A lone tryptophan sits on the helical face of our target, a DUF2379 domain-containing protein from Corallococcus. It shares that face with tyrosines, leucines and several charged side chains, so a binder has both oily and polar surface to match.

The target sequence: MVEDLEGDWHQLRTLDTRVQQGGTMALDEPLRALLRRAGPSLAMTDSEVEAGLRTPEAAMALLHEMRQRVTEGSRRLGDALHRMYRLRDQGDLDGARQQLRDVLAVEVVPYYRELAEGQLADLD

The starting binder, a nanobody: EVQLVESGGGLVQAGGSLRLSCAASGRTSSLRSMGWFRQAPGKERTFVARIRLRSGDTYYADSVKGRFTISRDNAKNTVYLQMNSLKPEDTAIYYCAAGLFPFDDNNFVYWGQGTQVTVSS

Computed backbone of the complex, before any changes:
Amino acid sequence: MVEDLEGDWHQLRTLDTRVQQGGTMALDEPLRALLRRAGPSLAMTDSEVEAGLRTPEAAMALLHEMRQRVTEGSRRLGDALHRMYRLRDQGDLDGARQQLRDVLAVEVVPYYRELAEGQLADLD
Amino acid sequence: EVQLVESGGGLVQAGGSLRLSCAASGRTSSLRSMGWFRQAPGKERTFVARIRLRSGDTYYADSVKGRFTISRDNAKNTVYLQMNSLKPEDTAIYYCAAGLFPFDDNNFVYWGQGTQVTVSS
Repeated sequence: MVEDLEGDWHQLRTLDTRVQQGGTMALDEPLRALLRRAGPSLAMTDSEVEAGLRTPEAAMALLHEMRQRVTEGSRRLGDALHRMYRLRDQGDLDGARQQLRDVLAVEVVPYYRELAEGQLADLD
Repeated sequence: EVQLVESGGGLVQAGGSLRLSCAASGRTSSLRSMGWFRQAPGKERTFVARIRLRSGDTYYADSVKGRFTISRDNAKNTVYLQMNSLKPEDTAIYYCAAGLFPFDDNNFVYWGQGTQVTVSS
């Protein structure tokens, strides 16, 4: 399922940052392989990935969507954990659980879901 | 949950060395990064050093490059900050931090209580 999150996700962030800053990107074999390899780790189907590989413009949009899932997932869960620990320390366990349930209501990325689920289980 | 406990702070003369330790306990298998920040009196907390726990890649603030070394002992769930050639401007409370997110450089979730480092002239 997931290969090397640190390697693939790092490449996605690096490439998307370069493109968003005005750099160029060729839809070459390394890029195609990266997007195919990273898709499952970001909850994208093979069909979604192949649709993105049809043109350079679609690939840039797919790359950006993948990058957004990486960065928004960490921000969302990080913020939720901060709120959860504060609420737990105040004795509000129901409020603490809700922070993690709110993440799970919208998060699709398996890595972030697994982390949120583990944290929620610890509160029981 | 992960708890971080720093140790090794103290008073040292300029030019001297100290080694800080940060021991992680609890659900440490989920950690992907650990690092050190510092806060001088009246100043904002600033980045010092970070290590990616799986790859061992390290990153340093320019102000400490060449003088400080971060390292990890996987068996002890501990990271270290070796601080050499210390200067009075290194005086600060040093905080250990740990994150769950391998590529979100500013998203540290767990923080220690801090250990004081004082460098005298």

Every structure and binding outcome here is computed, and none comes from measurement. Numbering runs sequentially along each chain, without an antibody scheme.

The nanobody makes most of its starting contacts through its third binding loop, CDR3. Each round changes the working design, the best so far, and the changes carry forward only if the result beats it.

## Round 1

Q: Are Arg27Leu and Ser30Asn bad news for binding?

A: No, they are predicted to be good news, and both enter the working design. In CDR1, Leu27 gives up a salt bridge to target Asp122 but still rests against it. Asn30 settles against target Leu115, which serine only grazed. That closer fit may outweigh the lost charge pair.

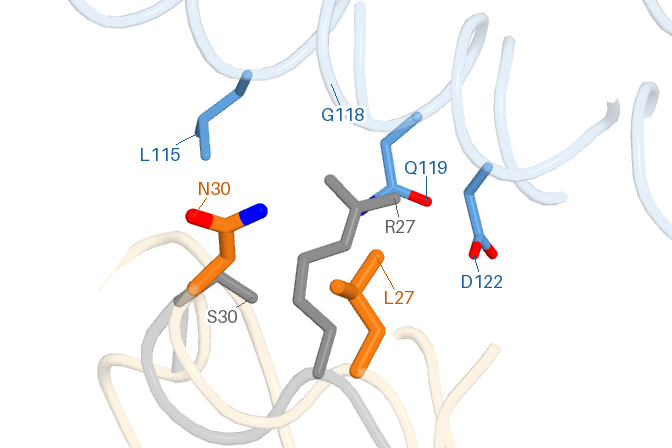
Arg27Leu and Ser30Asn near target Leu115 and Asp122, with old side chains gray, new ones orange and target residues blue. Only one of the repeated predictions is pictured each time, with dashes for its possible hydrogen bonds; the description keeps to bonds found in a majority of the models.

## Round 2

Q: What are Asp104Ile and Val109Met likely to do to binding?

A: Likely diminish it, going by the prediction. In CDR3, Asp104 hydrogen-bonds to target Ser74, which isoleucine's side chain cannot do. Ile104 meets target His10 instead, and binder Asn107 also loses its bond to Ser74. Met109 keeps valine's contact with target Leu81, so the polar losses are the likelier cause.

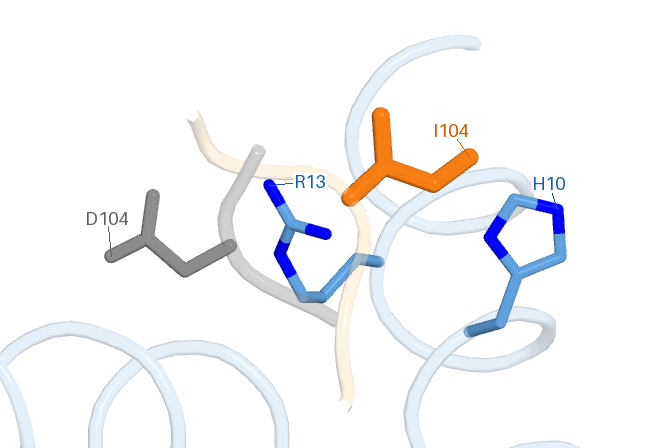
Asp104Ile near target His10 and Arg13, with the old binder laid onto the new pose.

## Round 3

Q: Any binding benefit from Arg52Leu, Asp104Tyr and Tyr110Ser?

A: None. They are a large predicted liability, and the binder has no reliable placement. Asp104 and Tyr110 supplied hydrogen bonds to target Ser74 and Tyr85, respectively. Disturbing both could explain the drop, though the CDR2 change at 52 may contribute.

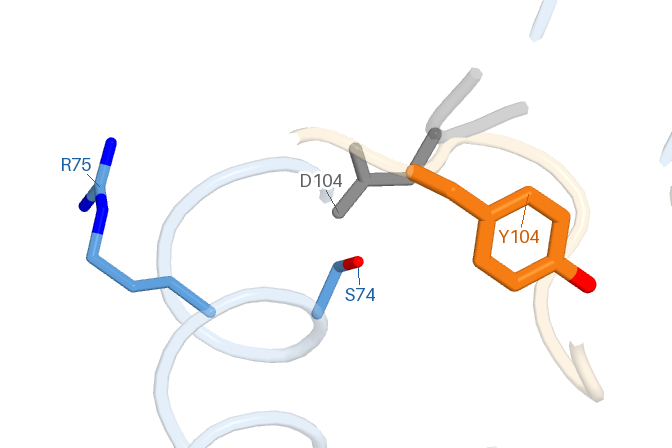
Asp104Tyr beside target Ser74 and Arg75.

## Round 4

Q: Do Arg54Ser, Asn107Asp and Val109Ile spell bad news for binding?

A: Yes, the prediction worsens. Ser54 gains a hydrogen bond to target Glu6 and Ile109 reaches target His82, but binder positions 104 and 107 both lose their bonds to target Ser74. Unlike asparagine, aspartate has no side-chain hydrogen to donate, which may account for the loss at 107.

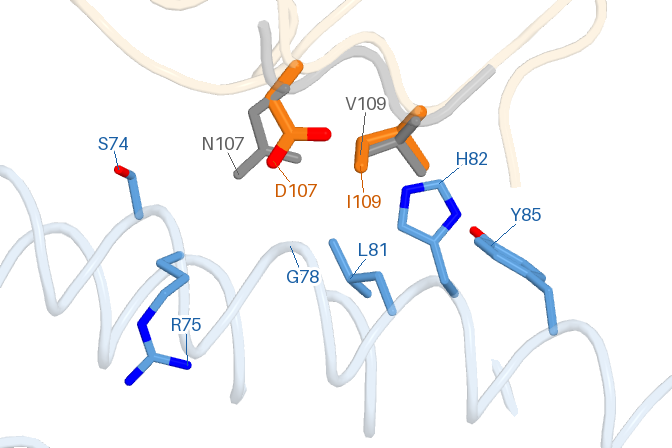
Val109Ile and Asn107Asp along target Ser74, Gly78, Leu81 and His82.

## Round 5

Q: How are Arg32Tyr, Phe101Ile and Phe103Lys likely to affect binding?

A: They are expected to diminish it greatly, and no trustworthy complex emerges. Phe101 lay among target Leu77, Tyr112 and Leu115, and Phe103 against target Trp9 and Val70. A smaller branched side chain and a charged one plausibly suit these oily patches poorly, though Tyr32 may share the blame.

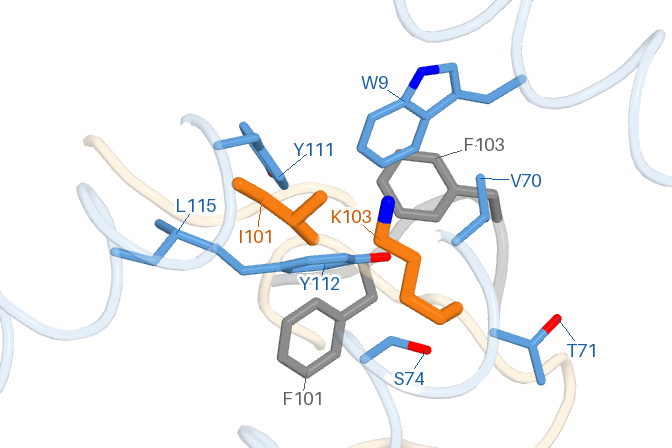
Phe103Lys and Phe101Ile near target Trp9, Val70 and Tyr112, with the variant laid onto the earlier pose.

## Round 6

Q: Does binding gain anything from Ser55Tyr and Phe108Tyr?

A: No, the pair is a predicted liability. Tyr55 in CDR2 makes fuller contact with target Glu6, and binder Arg32 gains a salt bridge to that glutamate. Position 108 still just brushes target His82. These contacts do not explain the decline.

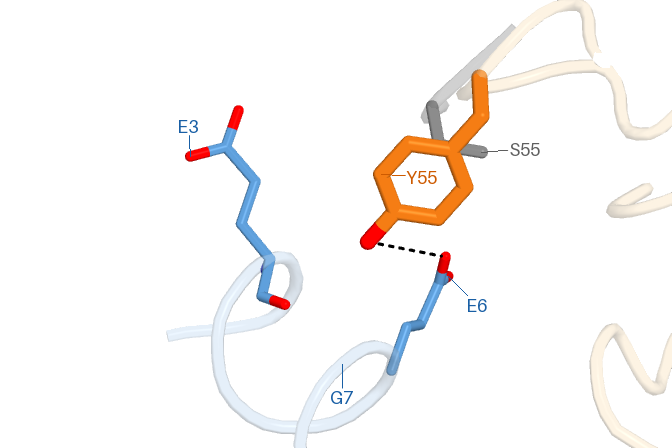
Ser55Tyr beside target Glu3, Glu6 and Gly7.

## Round 7

Q: Are Leu27Arg, Phe103Ser and Asp104Asn bad news for binding?

A: No, the prediction improves, and all three join the working design. Arg27 restores the salt bridge to target Asp122. Ser103 lets go of target Val70 but keeps Trp9 and the backbone hydrogen bond to Arg13, while Asn104 preserves the bond to target Ser74. Binder Pro102 now meets target Leu5 and Trp9, perhaps because a smaller neighbour lets the loop settle.

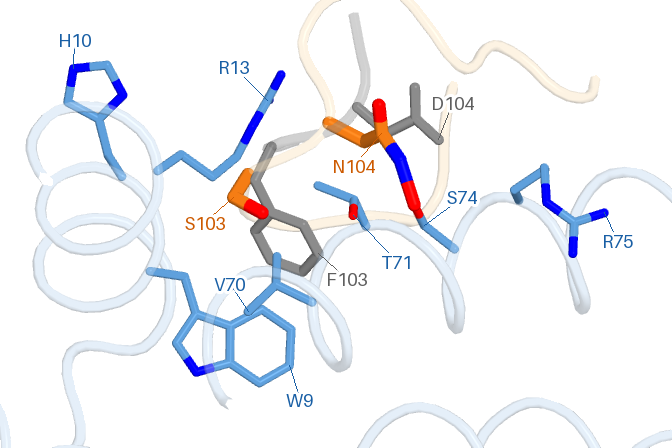
Phe103Ser and Asp104Asn among target Trp9, Arg13, Val70 and Ser74.

## Round 8

Q: What are Leu100Ile and Asp105Ser likely to do to binding?

A: Likely weaken it, the prediction suggests. Ile100 keeps its backbone hydrogen bond to target Tyr111 and gains contact with target Leu115, which binder Phe101 loses. That may be a poor trade. Ser105 also removes a negative charge that lay loosely near target Arg13.

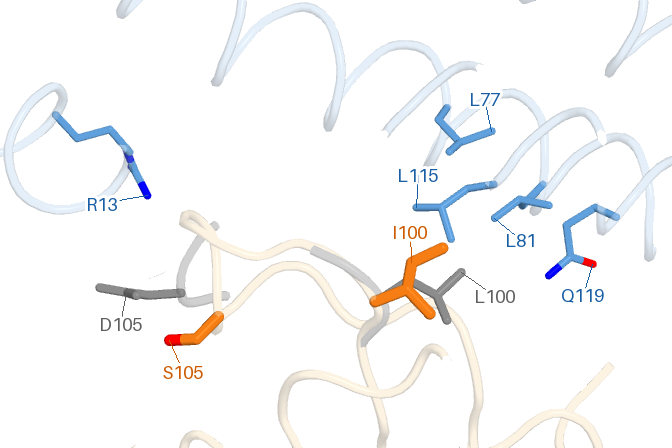
Leu100Ile and Asp105Ser with target Arg13, Leu81 and Leu115.

## Round 9

Q: Any binding benefit from Arg32Glu, Asn104His and Asn107Leu?

A: None. Predicted binding falls steeply, and the binder's position becomes uncertain. Arg32 in CDR1 paired with target Glu6 and hydrogen-bonded to target Tyr111, so a glutamate there probably brings repulsion. Both asparagines that bonded to target Ser74 are gone too.

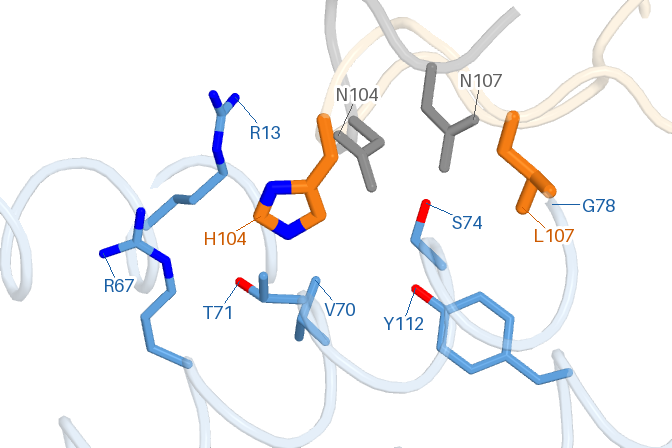
Asn104His and Asn107Leu around target Thr71, Ser74 and Gly78.

## Round 10

Q: Would Ser103Leu and Asp105Glu be bad news for binding?

A: Yes, modelled binding declines. Leu103 adds packing against target His10, Arg13 and Val70, yet binder Phe101 loses target Leu115 and binder Pro102 loses target Leu5. Glu105 finds no lasting partner. Bulk at 103 may win contacts at its neighbours' expense.

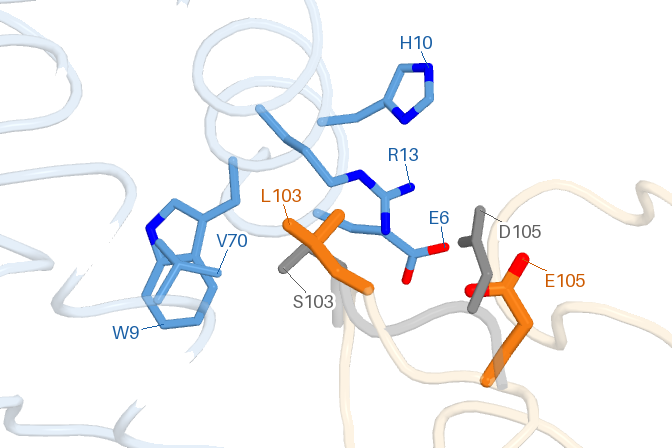
Ser103Leu and Asp105Glu near target Trp9, His10, Arg13 and Val70.

## Round 11

Q: What is the likely effect of Ser103Pro and Phe108Arg?

A: Predicted binding drops a long way, with no dependable arrangement of the two proteins. Ser103 bonded to target Arg13 through its backbone, and proline's ring could distort that geometry. Phe108 had no regular target partner, so any harm from arginine may act through the loop's shape.

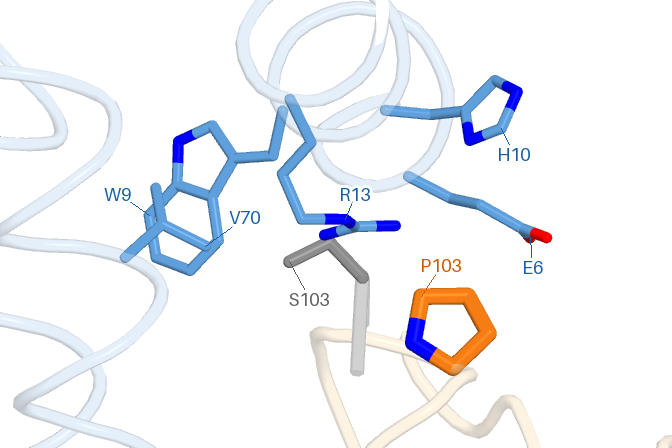
Ser103Pro beside target Trp9, His10 and Arg13.

## Round 12

Q: Is there a binding benefit in Arg52Lys, Asp105Asn and Asn107Tyr?

A: No, they are a major predicted liability. Arg52 lay against target Glu6, Asp105 skimmed target Arg13, and Asn107 bonded to the backbone of target Ser74. Tyrosine may be too large for that last spot, but the new complex is too uncertain to tell.

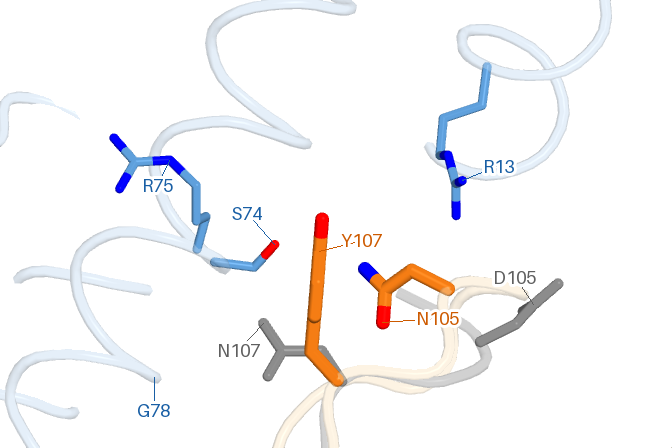
Asn107Tyr and Asp105Asn near target Arg13, Ser74 and Gly78, with the variant laid onto the earlier pose.

## Round 13

Q: Are Ser55Arg and Pro102Tyr bad news for binding?

A: Yes, the prediction is far worse. Tyr102 touches the same target residues as proline (Leu5, Glu6, Trp9 and Tyr111), and Arg55 leans on target Glu6. Binder Arg32 stops packing against Tyr111, which hardly explains so large a drop. Proline's rigidity may be what holds CDR3 in shape.

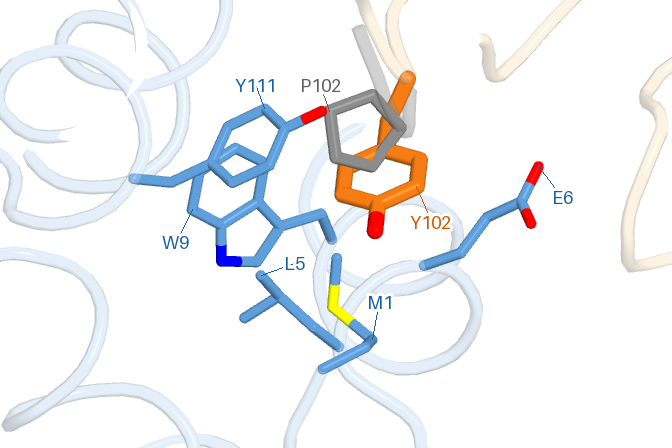
Pro102Tyr among target Leu5, Glu6, Trp9 and Tyr111.

## Round 14

Q: What are Ser55Arg, Pro102Trp and Asn104Tyr likely to do to binding?

A: They are predicted to diminish it sharply. Trp102 reaches target Val2 and hydrogen-bonds to target Glu6, but Tyr104 leaves target Ser74 for Arg13. Losing proline may again be costly, although both of its replacements come with Arg55 against target Glu6, so the effects cannot be separated.

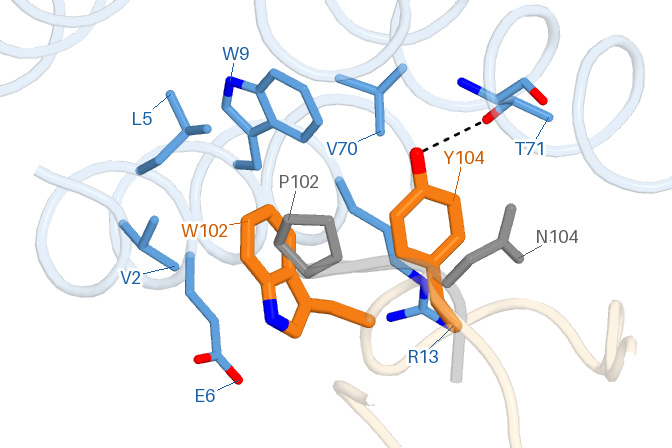
Pro102Trp and Asn104Tyr near target Val2, Glu6, Trp9 and Arg13.

## Round 15

Q: Any binding benefit from Arg52Gly, Leu100Gly and Tyr110Phe?

A: None. The computed penalty is large, and the binder cannot be placed convincingly. Phe110 lacks the hydroxyl for bonding to target Tyr85. Gly52 removes the side chain that met target Glu6, and Gly100 may loosen the backbone that bonded to target Tyr111.

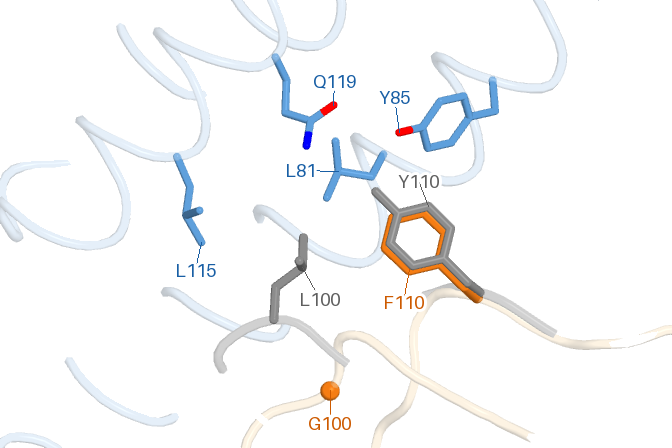
Tyr110Phe and Leu100Gly near target Leu81, Tyr85 and Leu115, with the variant laid onto the earlier pose.

## Round 16

Q: Do Arg27Leu and Ser33Leu spell bad news for binding?

A: No, they are good news in the prediction, and the working design takes both. Leu27 trades the salt bridge with target Asp122 for packing, and binder Glu1 regains a backbone hydrogen bond to that aspartate. Binder Asn107 loses its bond to target Ser74. Position 33 has no consistent target contact before or after, so any help from it is presumably indirect.

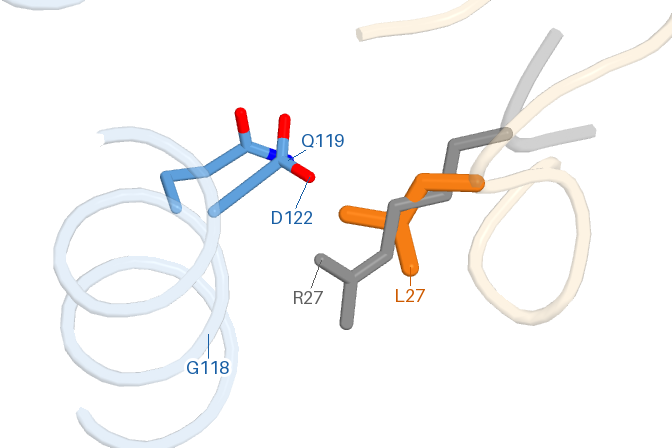
Arg27Leu beside target Gly118, Gln119 and Asp122.

## Round 17

Q: How are Arg52Gln and Asn107Phe likely to affect binding?

A: They are expected to weaken it greatly. Gln52 still touches target Glu6 but cannot keep the salt bridge that arginine makes in the working design. Phe107 presses against target Ser74 and Gly78, which asparagine only brushed. Lost charge pairing and crowding are both plausible causes.

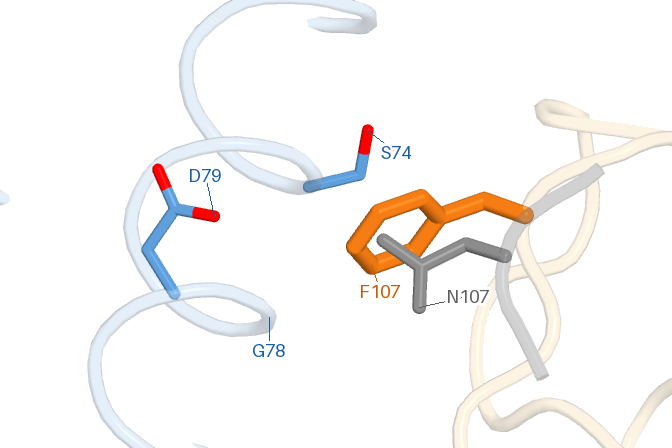
Asn107Phe against target Ser74, Gly78 and Asp79.

## What this target wants

The best design comes from round 16 and is predicted to bind far better than the start, with a confidently modelled interface. It carries Arg27Leu, Ser30Asn, Ser33Leu, Phe103Ser and Asp104Asn.

Its sequence: EVQLVESGGGLVQAGGSLRLSCAASGLTSNLRLMGWFRQAPGKERTFVARIRLRSGDTYYADSVKGRFTISRDNAKNTVYLQMNSLKPEDTAIYYCAAGLFPSNDNNFVYWGQGTQVTVSS

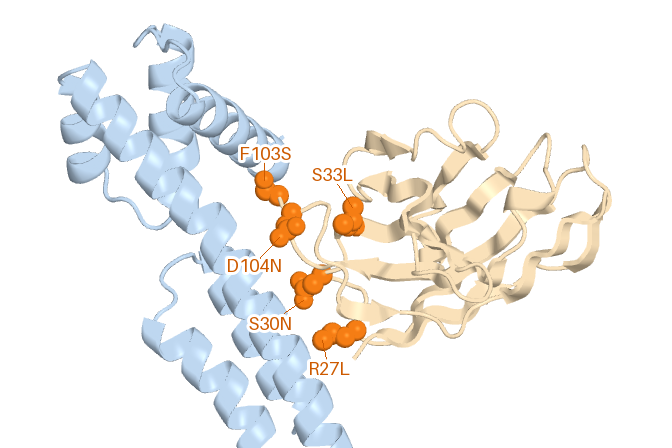
The final complex, with the target pale blue, the binder pale orange and side chains that differ from the start as orange spheres.

No change is tested alone, so each preference is an inference. The predictions favor a CDR3 with Phe101 against target Leu77, Tyr112 and Leu115, and a compact Pro102 and Ser103 beside target Trp9. The backbones of binder Leu100 and Ser103 bond to target Tyr111 and Arg13, respectively, while position 104 suits a short polar partner for target Ser74.

Around that core, they favor arginines at binder positions 32 and 52 facing target Glu6, Asn30 on target Leu115, Val109 on target Leu81, and Tyr110 bonding to target Tyr85. Binder Glu1 pairs with target Arg88. Position 27 is less settled, since leucine and arginine each appear in improving rounds.

The predictions disfavor sets of changes that put aromatic rings at binder positions 102, 104 or 107, or that remove either arginine facing Glu6. Larger side chains often add contacts here while predicted binding falls, so the better bet is a compact loop that keeps its polar partners.